# Nanobody designs against an EthD domain-containing protein from Hypocreales

Target sequence: MSYVVTVLYPHREGATFDHKYYLDKHMPLVDRHWKPAGLQKWEIVDFDFSADGKAPQFSVAAVLTWKDEESSKAALAGPGGAEIVGDIVKFSSEQPIIIAGRLAATG

Starting nanobody (both chains are numbered sequentially): QVQLQESGGGLVQAGGSLRLSCAASGSTDDLMFAGWYRQAPGKQREFVAISGLGDTNYAGSVKGRFTISRDNAKNTVYLQMNSLEPEDTAVYYCNVFQGFRFYWGQGTQVTVSA

The predicted pose of the binder on its target:
Amino acid sequence: MSYVVTVLYPHREGATFDHKYYLDKHMPLVDRHWKPAGLQKWEIVDFDFSADGKAPQFSVAAVLTWKDEESSKAALAGPGGAEIVGDIVKFSSEQPIIIAGRLAATG
Amino acid sequence: QVQLQESGGGLVQAGGSLRLSCAASGSTDDLMFAGWYRQAPGKQREFVAISGLGDTNYAGSVKGRFTISRDNAKNTVYLQMNSLEPEDTAVYYCNVFQGFRFYWGQGTQVTVSA
């Protein structure tokens, strides 16, 4: 059963996010370590709207679809995990919030 | 909730050594990642070293001089800093990841005099 890990980068005054580094450096690093470990795809969302009329609570999300929950947890604990996590500071001033769950349905 | 206690900072002459410690409490599970970051005055926080369950990684500027290690029985991570240079002067922060949450220490000052 596919498992989806969503990494949310908070939006707040003074927060920075380097989109070029993220796509040119960080995501290739993720591919190198985590695609062989069961990461099936990733999707990046740049938020620009909130229905309440305020700035969105998050600026960027990475939606990571894994083969299964076991693969996602093993990958995080495996080779490259520390390298990927340690790289976050190079593109984001903000520490991400991570939520995860099973893929319940598609349409 | 995880609480972090940093220690081991101080003033040292260039070429000297210091060992930083970060003790984690409030959790019964092993830390997934534990690491060190630093921030010099007027600069952005930068990565120093991180220990994961499957790998360890260092910033290029400290590789060969700094060593991160862990004592999982004590939930403590260490940073052995050798061959210190004035450019290493900064507040050093412990950062851990457990239970899909990041936790930061309050920081310990390291000052390296010429």

All structures here are computer models, and all binding effects are predicted from them rather than measured.

## F97M

The binder's F97, in CDR3, rests against target strand residue I98. Predicted affinity improves with F97M, and this design becomes the parent.

M97 only grazes the target's L76 and I98, but binder F100 now reaches L76 and binder N95 hydrogen-bonds to target Q95. The flexible methionine may let its neighbours settle closer.

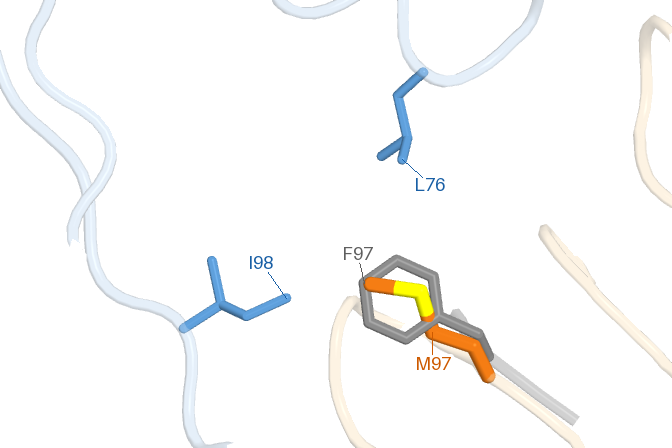
F97M beside target L76 and I98, with the old side chain gray, the new one orange and target residues blue. Dashes in these pictures mark polar contacts in a single prediction; the description keeps to bonds found in a majority of the models.

## I50H

In CDR2, I50 lies against target helix residues A82, V85 and G86. The modelled interface after I50H is much less stable, so the parent stays.

No reliable binding pose emerges. A polar ring probably fits poorly against this close, nonpolar surface.

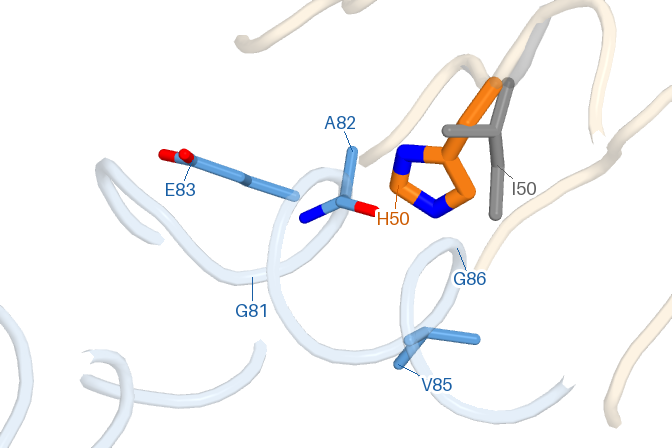
I50H laid onto the parent's pose, near target A82, V85 and G86.

## M32I and N57D

M32 in CDR1 touches target L76, and N57 in CDR2 touches target E83. With M32I and N57D, we expect about the same binding, and neither edit is kept.

Both contacts persist, and binder F100 gains target A100. The binder's D57 and D55 now sit near the like-charged E83, with no apparent net cost to the pair.

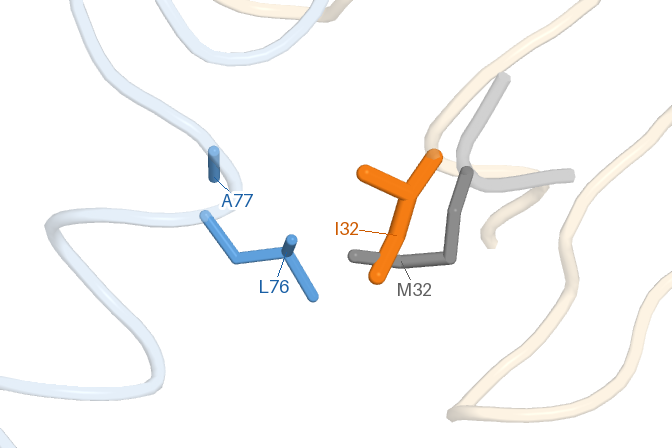
M32I beside target L76 and A77.

## G54E and F100Y

G54 in CDR2 forms a backbone hydrogen bond with target A77, while F100 in CDR3 contacts target L76. The predicted verdict on G54E with F100Y is a badly impaired binder, and the parent stands.

Y100 reaches the target's K73, L76 and I98, but E54 loses the backbone bond and only brushes A77 to P79. Binder I50 and D55 also shed contacts. The loop may need glycine's flexibility, though neither edit is isolated here.

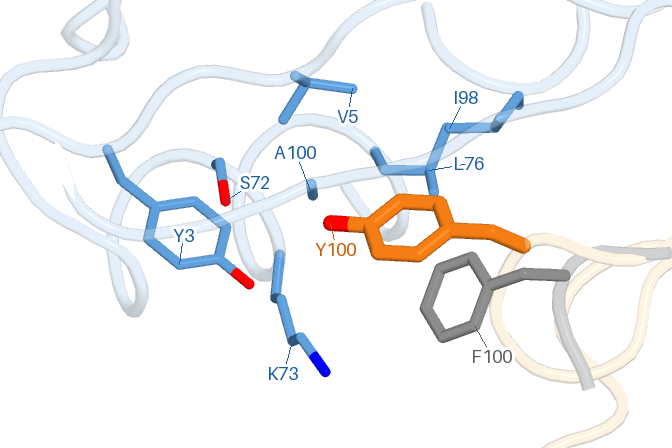
F100Y among target residues including K73, L76 and I98.

## F33W and D55F

F33 in CDR1 covers the target's L76, G81, A82 and V85. D55 in CDR2 hydrogen-bonds to the target backbone from G80 to E83, where a helix begins. Predicted affinity falls sharply with F33W and D55F, and both are dropped.

The complex cannot be modelled with confidence. Tryptophan may crowd the site, and phenylalanine cannot accept hydrogen bonds from the helix's exposed amides. Either could be responsible.

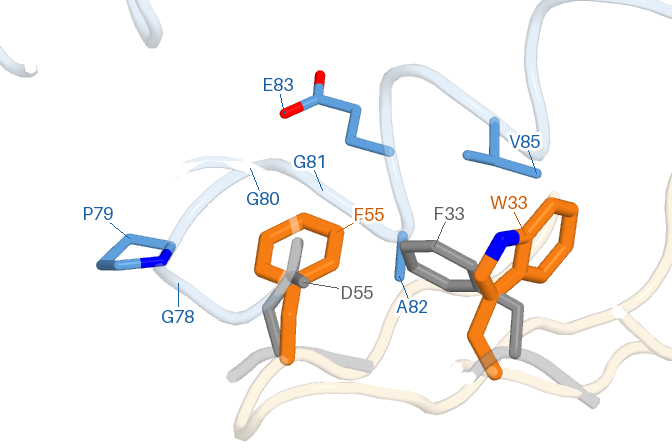
F33W and D55F laid onto the parent's pose, near target G78 to E83 and V85.

## L53M and G54P

Both CDR2 residues meet target A77, L53 by close contact and G54 by its backbone bond. After L53M and G54P, the computed interface is far less stable, leaving the parent unchanged.

The binder's placement is uncertain. Proline restricts the backbone and lacks an amide hydrogen, so it may disrupt the loop, although L53M could contribute.

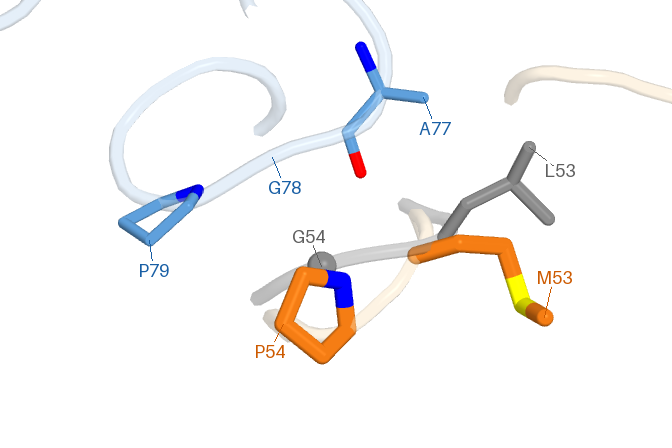
L53M and G54P beside target A77, G78 and P79.

## M32I

This design changes only M32, the CDR1 residue against target L76. With M32I, we expect much looser binding, so methionine stays.

I32 touches the target's L76 and A77, while binder I50 loses target G86. The branched side chain may shift the binder slightly, but the contacts explain neither the size of the drop nor its absence alongside N57D.

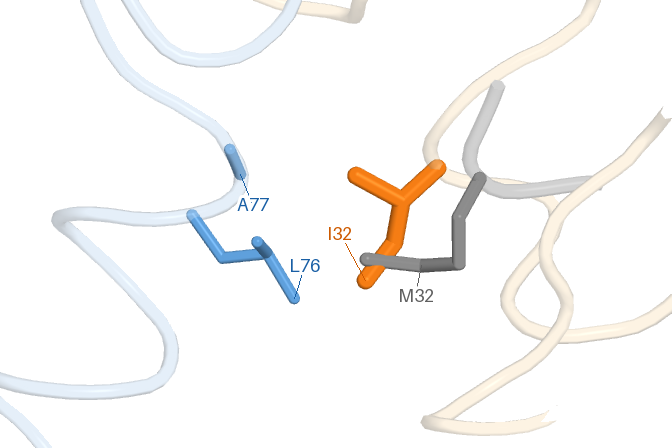
M32I next to target L76 and A77.

## F100Y and R101Q

In CDR3, F100 touches target L76, and R101 has no consistent target contact. The F100Y and R101Q variant is a predicted improvement and becomes the parent, joining F97M.

Y100 spans the target's L76 and I98, while Q101 still makes no lasting contact. Bridging helix and strand may help, as may removing a charge; the credit cannot be divided. The result also points to G54E as the likelier cause of the earlier loss with F100Y.

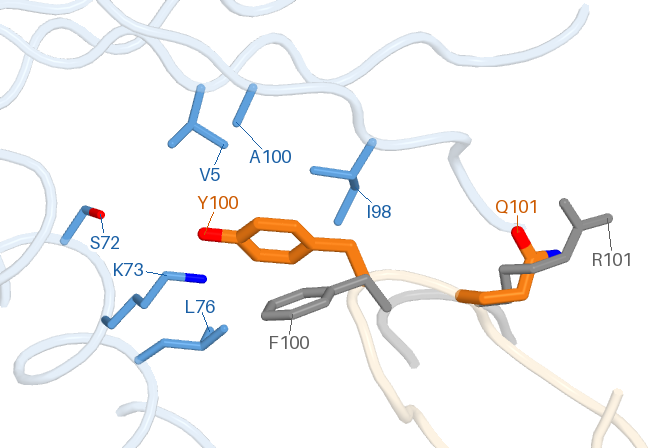
F100Y and R101Q, with target residues including L76 and I98.

## G52K and F102L

G52 in CDR2 just skims target A82, and F102 in CDR3 lies across the target's V85, Q95 and P96. Predicted affinity is severely compromised by G52K with F102L, and neither is retained.

No dependable pose is found. Lysine may not fit where glycine sat, and leucine may cover too little of the ring's patch.

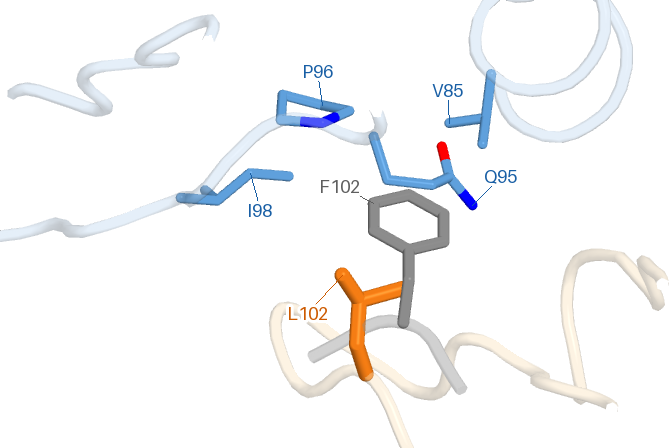
F102L near target V85, Q95, P96 and I98.

## N95G and Y100I

In CDR3, N95 hydrogen-bonds to target Q95, and Y100 contacts the target's L76 and I98. The modelled interface after N95G and Y100I is much less stable, so the parent holds.

The binder has no clear docking position. Glycine removes the hydrogen-bonding side chain and may loosen the base of CDR3, but isoleucine's share is unknown.

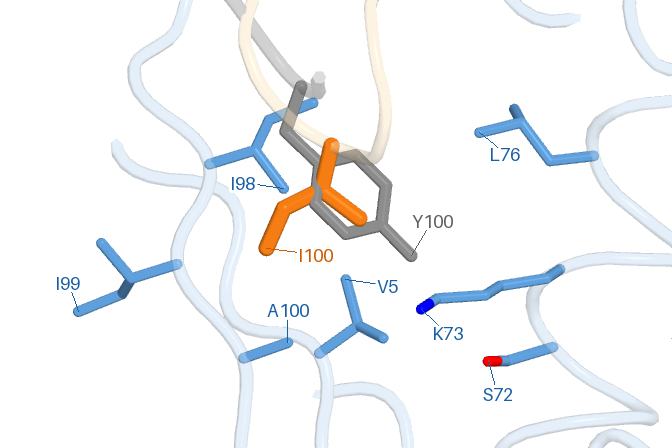
Y100I among target residues including L76 and I98.

## N95D and Y100D

The same CDR3 pair changes: N95, bonded to target Q95, and Y100, against target L76 and I98. With N95D and Y100D, we expect roughly steady binding, and the parent is kept.

D95 preserves the bond to Q95. D100 moves to the target strand, touching I97 and I99 and forming a backbone bond with I98, while binder M32 and D55 each lose an interaction. The gains may offset the losses, and a ring at position 100 appears dispensable here.

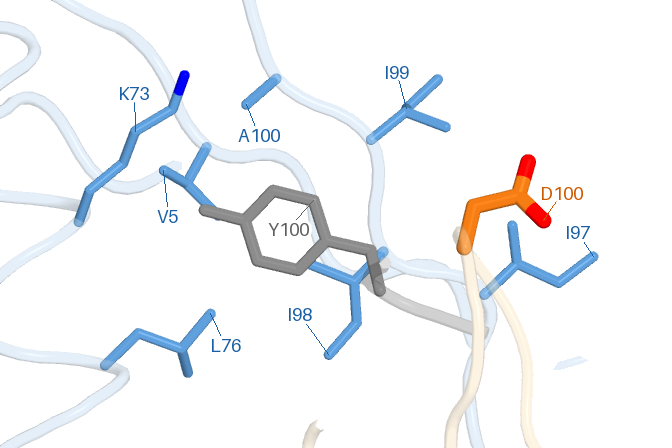
Y100D beside target residues including I97, I98 and I99.

## F33L and F102Q

Binder F33 covers the target's L76, G81, A82 and V85, and binder F102 covers V85, Q95 and P96. The computed verdict on F33L with F102Q is a much poorer binder, and both are discarded.

L33 keeps only L76, and Q102 scarcely reaches Q95 and P96. Binder Y37, I50 and G54 lose contacts, while M32 and Y100 find new ones. Removing both rings from target V85 probably lets the binder slip.

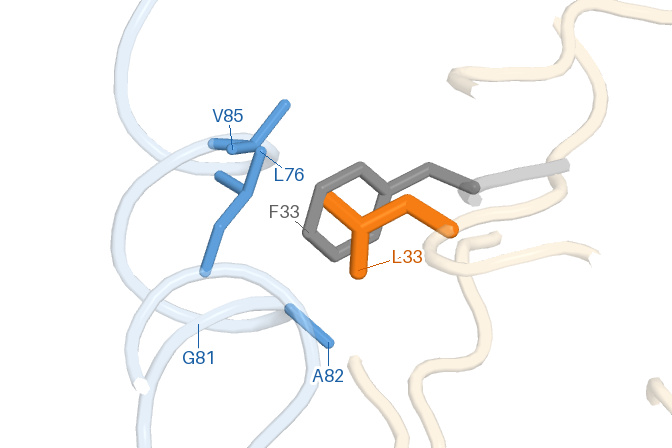
F33L near target L76, G81, A82 and V85.

## I50V and Y100V

Binder I50 meets the target's A82, V85 and G86, while binder Y100 meets L76 and I98. Predicted affinity drops steeply with I50V and Y100V, so neither goes forward.

V50 retains only A82, and binder F33 loses that residue. V100 forms the same backbone bond to target I98 that D100 did. That rearrangement was tolerated before, which suggests, without isolating it, that shortening I50 is costly.

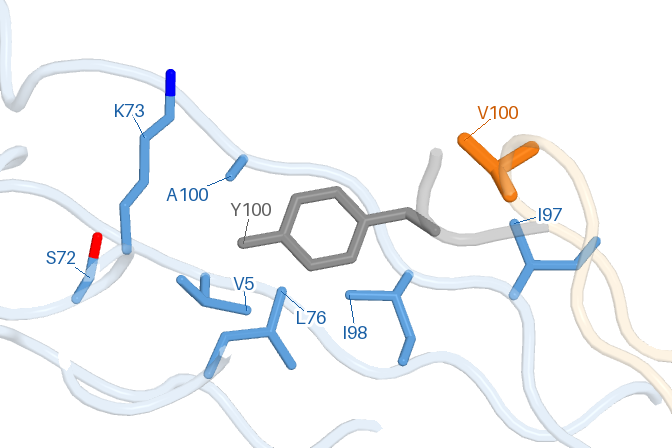
Y100V among target residues including L76, I97 and I98.

## F33L

Only F33 changes, the CDR1 ring over the target's L76, G81, A82 and V85. The computed interface after F33L is far less stable, and phenylalanine stays.

L33 keeps A82 and V85 but loses L76 and G81. Binder G54 and D55 lose their bonds to target A77 and G81, and Y100's new contacts with target V5, S72 and K73 do not compensate. The ring seems to brace the neighbouring CDR2 as well as fill its own site.

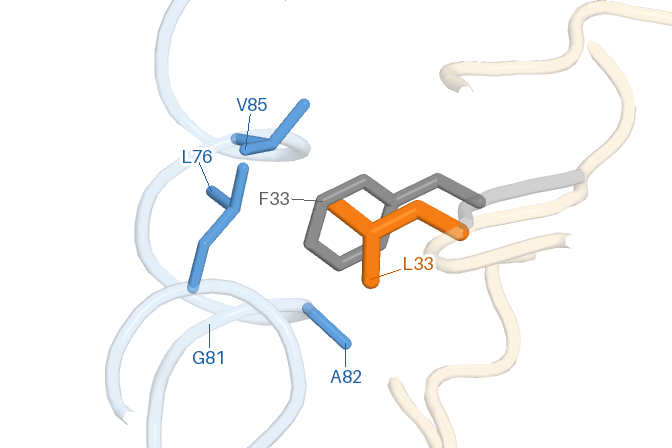
F33L beside target L76, G81, A82 and V85.

## F33W and N95G

Binder F33 sits between target L76 and V85, and binder N95 hydrogen-bonds to target Q95. With F33W and N95G, we expect much looser binding, and the parent remains.

No trustworthy pose results. An oversized ring and a lost hydrogen bond are both plausible causes, but neither edit is tested alone.

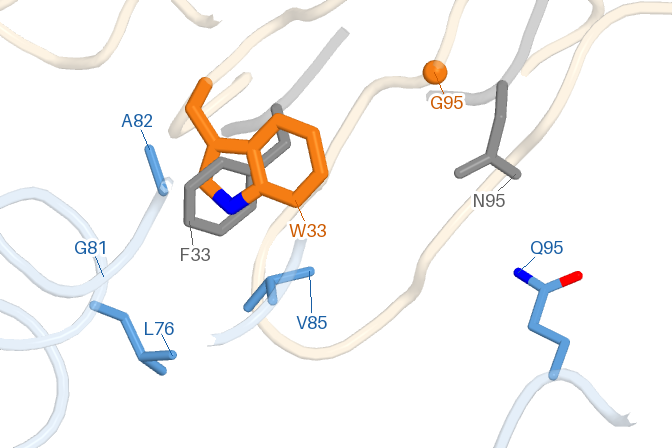
F33W and N95G near target L76, G81, A82, V85 and Q95.

## D30I and N57D

D30 in CDR1 has no persistent target contact, and N57 in CDR2 touches target E83. The variant with D30I and N57D is predicted to be an improved binder, and both edits are kept.

I30 makes no regular contact either, and D57 stays against E83 despite their like charges. The contacts do not explain the gain, and neither edit can be credited alone.

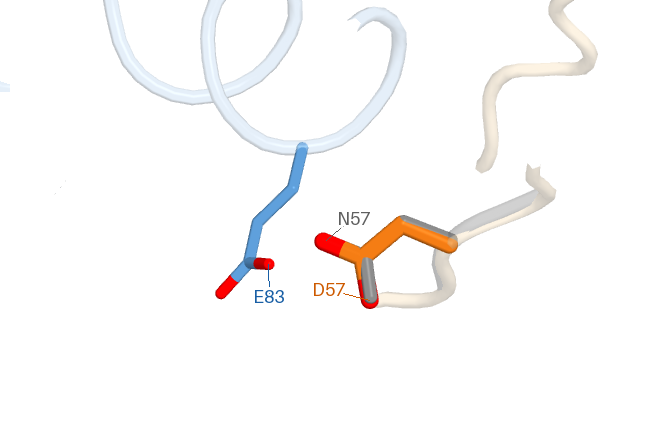
N57D beside target E83.

## The final design

The best design overall carries D30I, N57D, F97M, F100Y and R101Q. It is predicted to bind far better than the start, with a confidently modelled interface.

Final sequence: QVQLQESGGGLVQAGGSLRLSCAASGSTDILMFAGWYRQAPGKQREFVAISGLGDTDYAGSVKGRFTISRDNAKNTVYLQMNSLEPEDTAVYYCNVMQGYQFYWGQGTQVTVSA

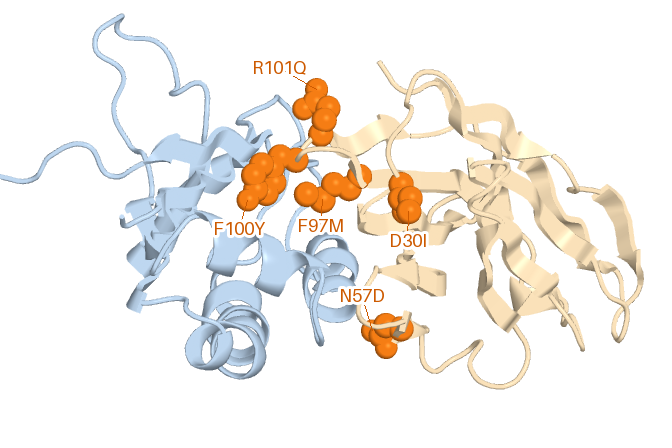
The final complex, with the target pale blue, the binder pale orange and side chains that differ from the start as orange spheres.

## What the target wants

The predictions favor close, nonpolar coverage of the target's L76, A82, V85 and G86. On the binder, that means phenylalanine at 33, isoleucine at 50 and methionine at 32. F102 extends the patch to target P96, and framework residues Y37, F47 and W104 contact target V89, G86 and Q95.

They also favor keeping G54 for its backbone bond to target A77, D55 to cap the target helix, and a hydrogen-bonding side chain at binder position 95, although the evidence for these and F102 comes from paired edits. CDR3 offers room for change: methionine is preferred to phenylalanine at 97, and tyrosine at 100 works alongside Q101. Aspartate at 57 is tolerated despite target E83.

The predictions argue against histidine at 50, leucine at 33 and isoleucine at 32 on its own. Less conclusively, they discourage tryptophan at 33, shortening I50, replacing the CDR2 glycines or D55, glycine at 95, and removing the ring at 102.